Q: The target is a VOC domain-containing protein from Actinomycetota: MKTVAEIALFTDDVAAATSFYAGLLGGTPVAEWPGGAIFAAGASKLLVHERAAAAEDGPPNEDHFAFSVADLDASCDELRAHGLSFLVEPSAFPWGRSAYLRDPDGRLVELSEESA

The starting binder is an antibody Fv: VH: QVQLQQSGAELVRPGTSVKISCKASGYSYGMDAIGWVKQRPGHGLEWIGDIKLKDGDTNYNEKFKGKATLTADTSSSTAYMQLSSLTSEDSAVYFCATVGPFIGYWGQGTTLTVSS VL: DIQMTQSSSSFSVSLGDRTTITCKASEDLFGFIAWFQQKPGNAPRLLISGASNLQTGVPSRFSGSGSGKDYTLSITSLQTEDVATYYCQQAARILRTFGGGTKLEIK

Where do they meet?

A: On a patch of target strands and loops, including V30 to G35, H49, E50, D57 and P94 to G96. It mixes aromatic rings, prolines and acidic side chains. All structures and outcomes here come from a predictive model, not from measurement, and real binding may differ.

Binder residues are marked HC or LC for heavy or light chain and numbered sequentially along each; unmarked residues are the target's. Each round is compared with the parent sequence, the best design up to then.

Q: What does HC Y29E/D50W do, in CDR-H1 and CDR-H2?

A: Predicted binding is weaker. HC Y29 lies against W95, whereas glutamate finds no lasting partner, and hydrogen bonds from HC S28 to D57 and HC D32 to H49 disappear. HC W50 covers P34 better than the aspartate does, but that apparently cannot offset the losses.

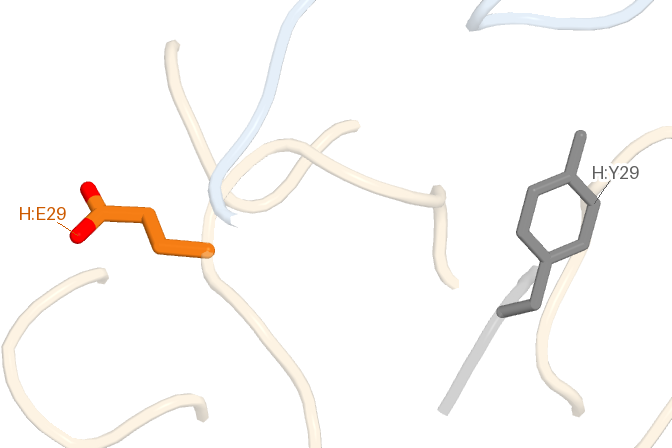
HC Y29E with the old binder laid onto the new pose, the old side chain gray and the new orange; target residues, blue in these close-ups, are too distant to appear. In every panel, a dashed line is a polar contact in that particular model; a bond that most other predictions lack is treated as absent in the text.

Q: And HC D57N, in CDR-H2?

A: The predicted effect is neutral, so the parent sequence stays. Neither side chain reaches the target consistently, which may be why removing the charge matters little. The bond from HC D32 to H49 drops out without evident cost.

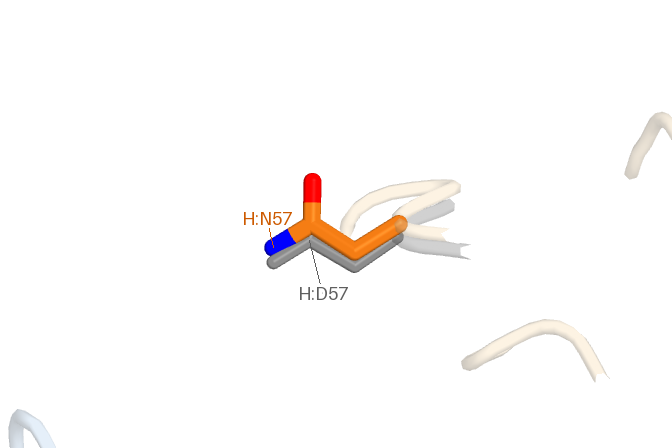
HC D57N, with no target residue near enough to draw.

Q: What about HC K52Y/P101Y, in CDR-H2 and CDR-H3?

A: The pair has a negative predicted effect. HC Y52 still rests on P34, but replaces the lysine's salt bridge to E50 with a hydrogen bond. HC Y101 extends the proline's contact with W33 to I38, P94 and W95, while the bonds to D57 and H49 are lost. Broader contact is not necessarily better contact.

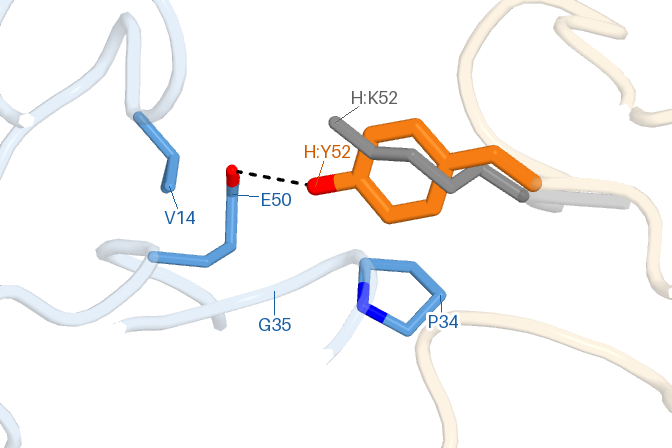
HC K52Y with target P34, G35 and E50.

Q: How does HC G100F with LC N53Y fare, in CDR-H3 and CDR-L2?

A: Predicted binding is essentially unchanged, and neither is kept. Where glycine only grazes W33, HC F100 meets W33, H49 and W95. LC Y53 spreads across P94 to R97 but gives up the asparagine's hydrogen bond to the W95 backbone, and HC S28 releases D57. Gains and losses may cancel.

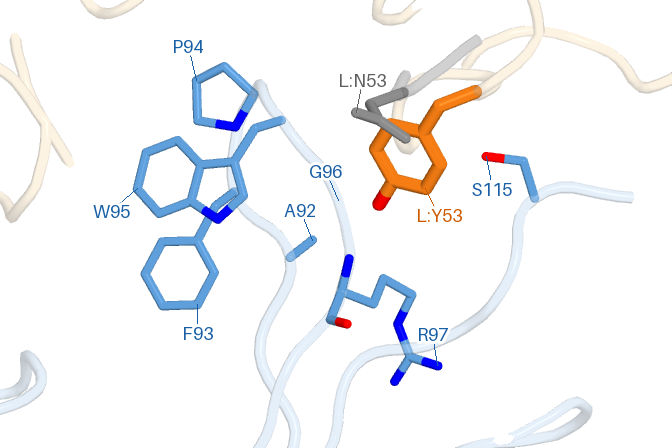
LC N53Y with the target stretch A92 to R97, and S115.

Q: What happens with HC P101Q and LC G50Q, in CDR-H3 and CDR-L2?

A: Predicted binding is stronger, and both enter the parent sequence. HC Q101 keeps the proline's contact with W33, and LC Q50 brushes K45 where glycine has no partner. Elsewhere, HC Y29 adds D57 and P94, and HC K52 bonds to the P34 backbone, though contacts with H49 and G96 lapse. The loops may settle better, but neither substitution can be credited alone.

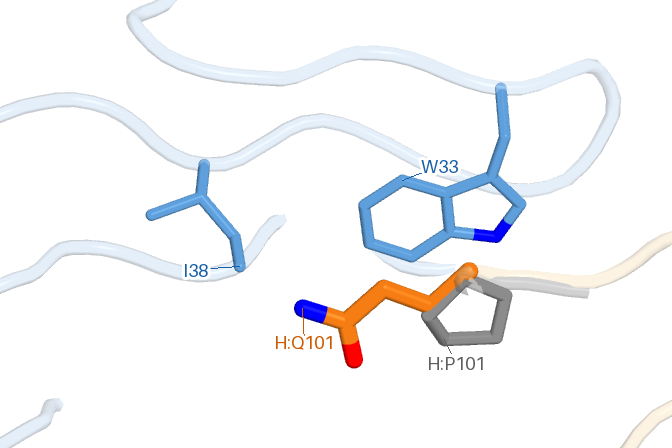
HC P101Q with target W33 and I38.

Q: What comes of HC G100H with LC I94T, in the two CDR3 loops?

A: Here the predicted effect is negative. HC H100 adds a hydrogen bond to H49 that glycine cannot make. LC T94 retains the backbone bond to E32, but exchanges the isoleucine's packing against E32 and W33 for contact with P34. HC S28 also loses D57. The smaller, polar threonine may cover W33 poorly, though the histidine could share the blame.

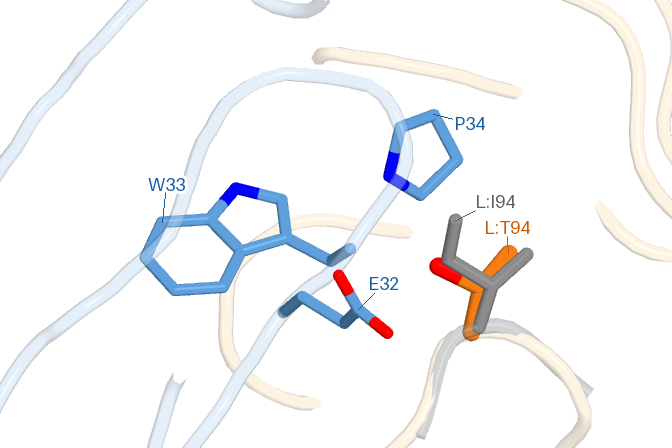
LC I94T with target E32, W33 and P34.

Q: And LC G31D, in CDR-L1?

A: Its predicted effect is positive, so it is carried forward. Neither residue holds a contact with the target, although HC D32 regains H49 and LC N53 regains G96. Replacing a flexible glycine might steady the loop, but no direct contact explains the gain.

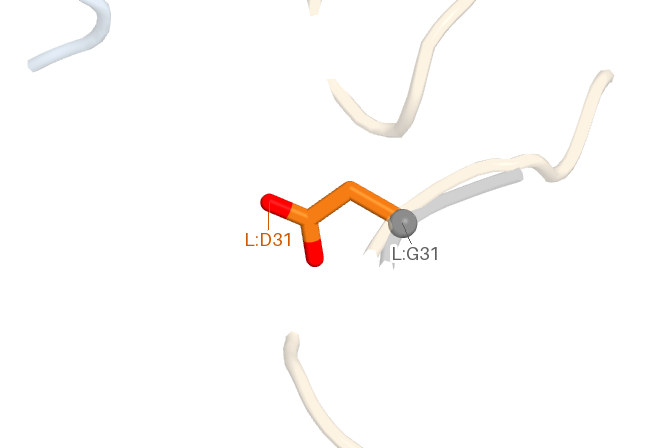
LC G31D, with no target residue within drawing range.

Q: What follows from HC Y29G/Q101I, in CDR-H1 and CDR-H3?

A: Predicted binding is much weaker. HC Y29 spans D57, G58, F93, P94 and W95, whereas glycine merely skims A55, and nearby hydrogen bonds to A53, D57 and H49 vanish. HC I101 meets W33 just as glutamine does. Losing the ring that bridges two target loops is the likelier cause, consistent with the HC Y29E round.

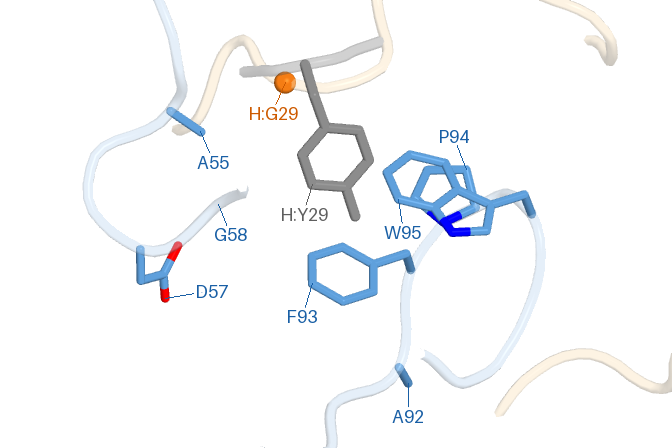
HC Y29G with target A55, D57, G58 and A92 to W95.

Q: How about LC A91K, in CDR-L3?

A: It has a strongly negative predicted effect. Lysine, like alanine, makes only glancing contact with A31 and E32, and forms no salt bridge. Hydrogen bonds to D57, H49 and the P94 backbone break, while CDR-H3 gains contact with P94 and W95. A long, charged side chain may not fit here without shifting the pose.

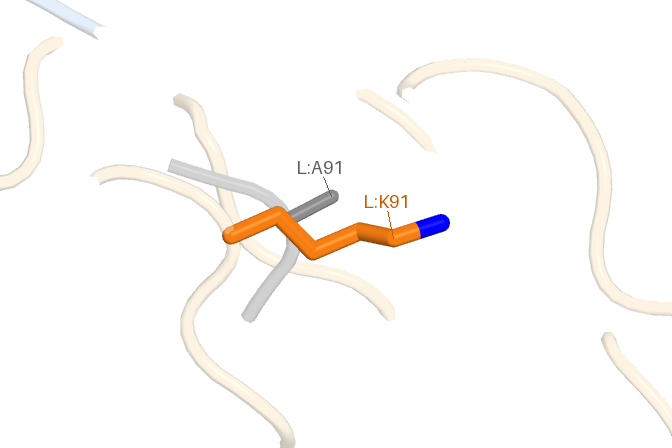
LC A91K, with no target residue close enough to show.

Q: What does HC K52L do, in CDR-H2?

A: Predicted binding becomes weaker. Leucine preserves the contact with P34, but can form neither the salt bridge to E50 nor the hydrogen bond to the P34 backbone. HC D32 loses H49 too. Together with the tyrosine variant, this suggests that the position needs lysine's charged tip as well as its hydrocarbon stem.

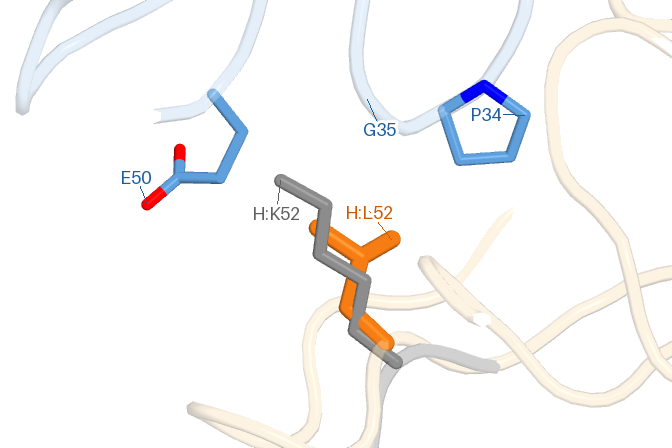
HC K52L with target P34, G35 and E50.

Q: And HC F102G, in CDR-H3?

A: The predicted effect is negative. The phenylalanine sits against P94, a favorable pairing of aromatic ring and proline that glycine cannot supply. Bonds from HC Y27 to A53 and LC I94 to E32 also go, so the ring may help support the wider interface.

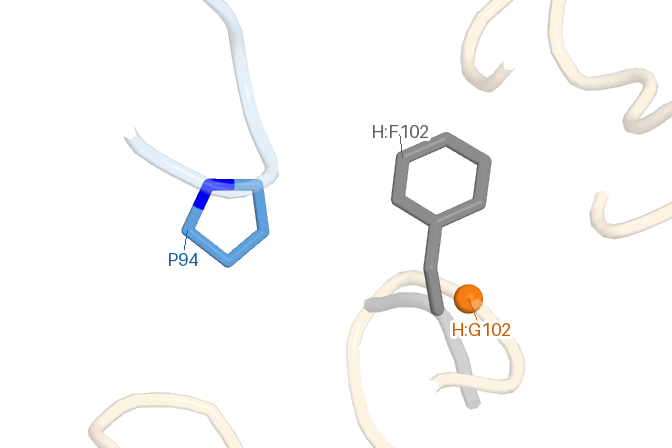
HC F102G with target P94.

Q: What about HC G100I with LC I94L, in the CDR3 loops?

A: Together they make predicted binding far weaker. HC I100 reaches P94 where glycine only grazes W33, and LC S49 and LC N53 lose contacts with P94 and G96. LC L94 still lies against E32 and W33 and adds P34, but loses the backbone bond to E32. Either change of shape could be displacing the light chain.

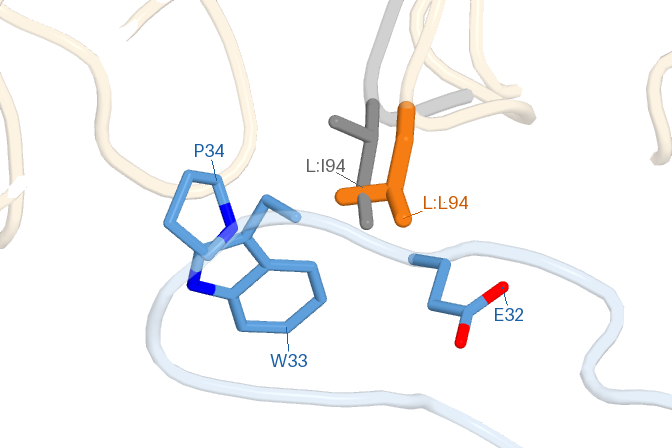
LC I94L with target E32, W33 and P34.

Q: How does LC R93K fare, in CDR-L3?

A: Predicted binding stays about level, and the arginine remains. Both side chains are long and positive, and both only brush E32, so the swap changes little at the interface.

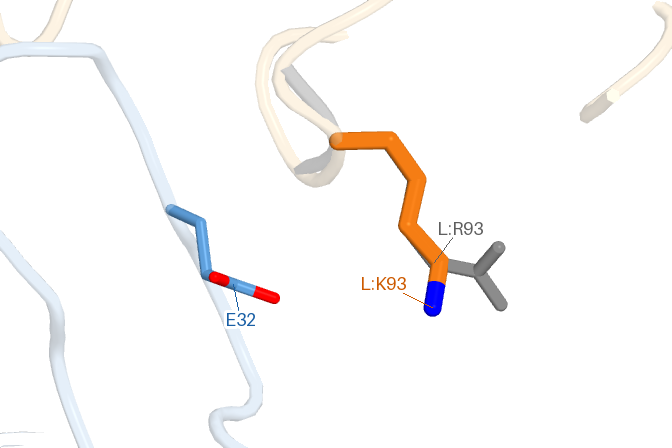
LC R93K with target E32.

Q: What happens with HC G30S/G104V, in CDR-H1 and CDR-H3?

A: The predicted effect is positive, and both join the parent sequence. Neither glycine has a stable target contact; HC S30 has none either, and HC V104 just reaches P94. The HC Y27 bond to A53 and HC V99 contact with P34 are lost. Contacts do not account for the improvement, though less flexible loops might.

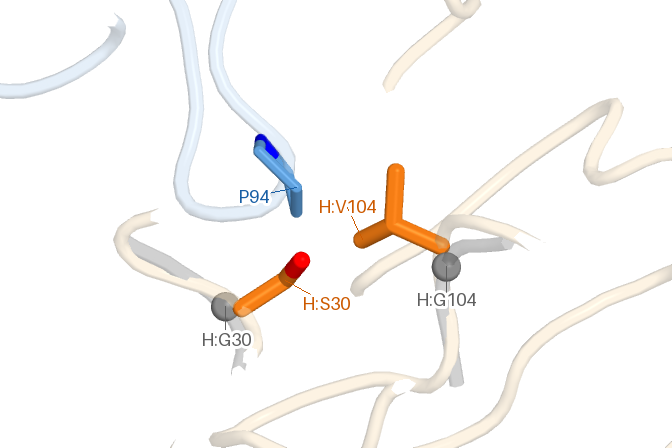
HC G104V and HC G30S with target P94.

Q: And HC D32N/Q101M, in the same two loops?

A: Weaker binding is predicted. HC N32 keeps the hydrogen bond to W33 but loses the aspartate's bond to H49. HC M101 adds I38 to the glutamine's contact with W33. Meanwhile HC K54 loses its salt bridge to E50, and HC K52 its bond to P34. Thinning this polar network may cost more than the added packing returns.

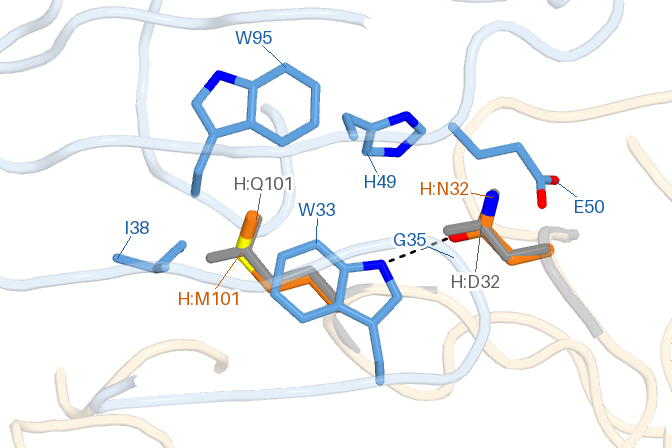
HC D32N and HC Q101M with target W33, G35, I38, H49, E50 and W95.

Q: What does LC A91R do, in CDR-L3?

A: The predicted effect is sharply negative. Alanine lightly touches A31, and arginine adds only a faint contact with E32. HC F102 gains W95, but LC I94 loses its backbone bond to E32. As with lysine, there seems to be no room for a long, positive side chain.

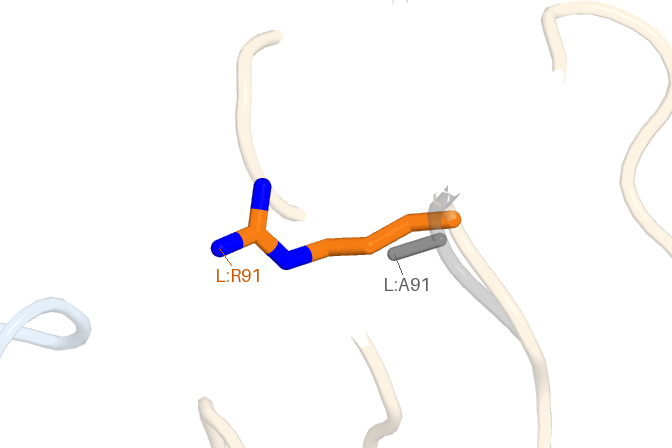
LC A91R, with no target residue near enough to appear.

Q: Which design is best overall?

A: The one carrying HC G30S/P101Q/G104V and LC G31D/G50Q, with a confidently modelled interface and much stronger predicted binding than the start: VH: QVQLQQSGAELVRPGTSVKISCKASGYSYSMDAIGWVKQRPGHGLEWIGDIKLKDGDTNYNEKFKGKATLTADTSSSTAYMQLSSLTSEDSAVYFCATVGQFIVYWGQGTTLTVSS VL: DIQMTQSSSSFSVSLGDRTTITCKASEDLFDFIAWFQQKPGNAPRLLISQASNLQTGVPSRFSGSGSGKDYTLSITSLQTEDVATYYCQQAARILRTFGGGTKLEIK

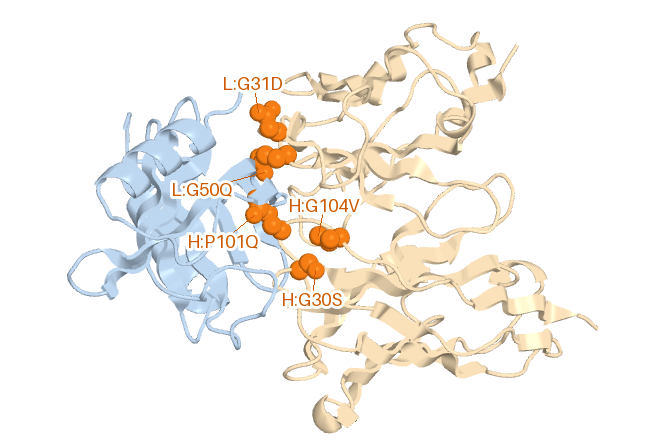
The final complex, with the target pale blue, the binder pale orange and side chains that differ from the start as orange spheres.

Q: What does this target want from a binder?

A: The predictions favor aromatic rings against the P94 loop: HC Y29, which also reaches D57, and HC F102. They favor lysines at HC 52 and 54 facing E50, and aspartate at HC 32 bonding to W33 and H49, although the H49 bond comes and goes.

Along V30 to W33, the best design uses hydrophobic LC F30, F32 and I94, with backbone bonds from LC A92 and I94 to E32. Polar LC S49 and N53 bond to the backbone around P94. Several glycines at the margins, and HC P101, are profitably replaced, though only LC G31D is tested alone.

The predictions argue against removing those heavy-chain rings or the charge at HC 52, and against long, positive side chains at LC 91. Extra bulk at HC 100, or hydrophobic residues at HC 101, bring no gain in the combinations tried, even where they touch more of the target.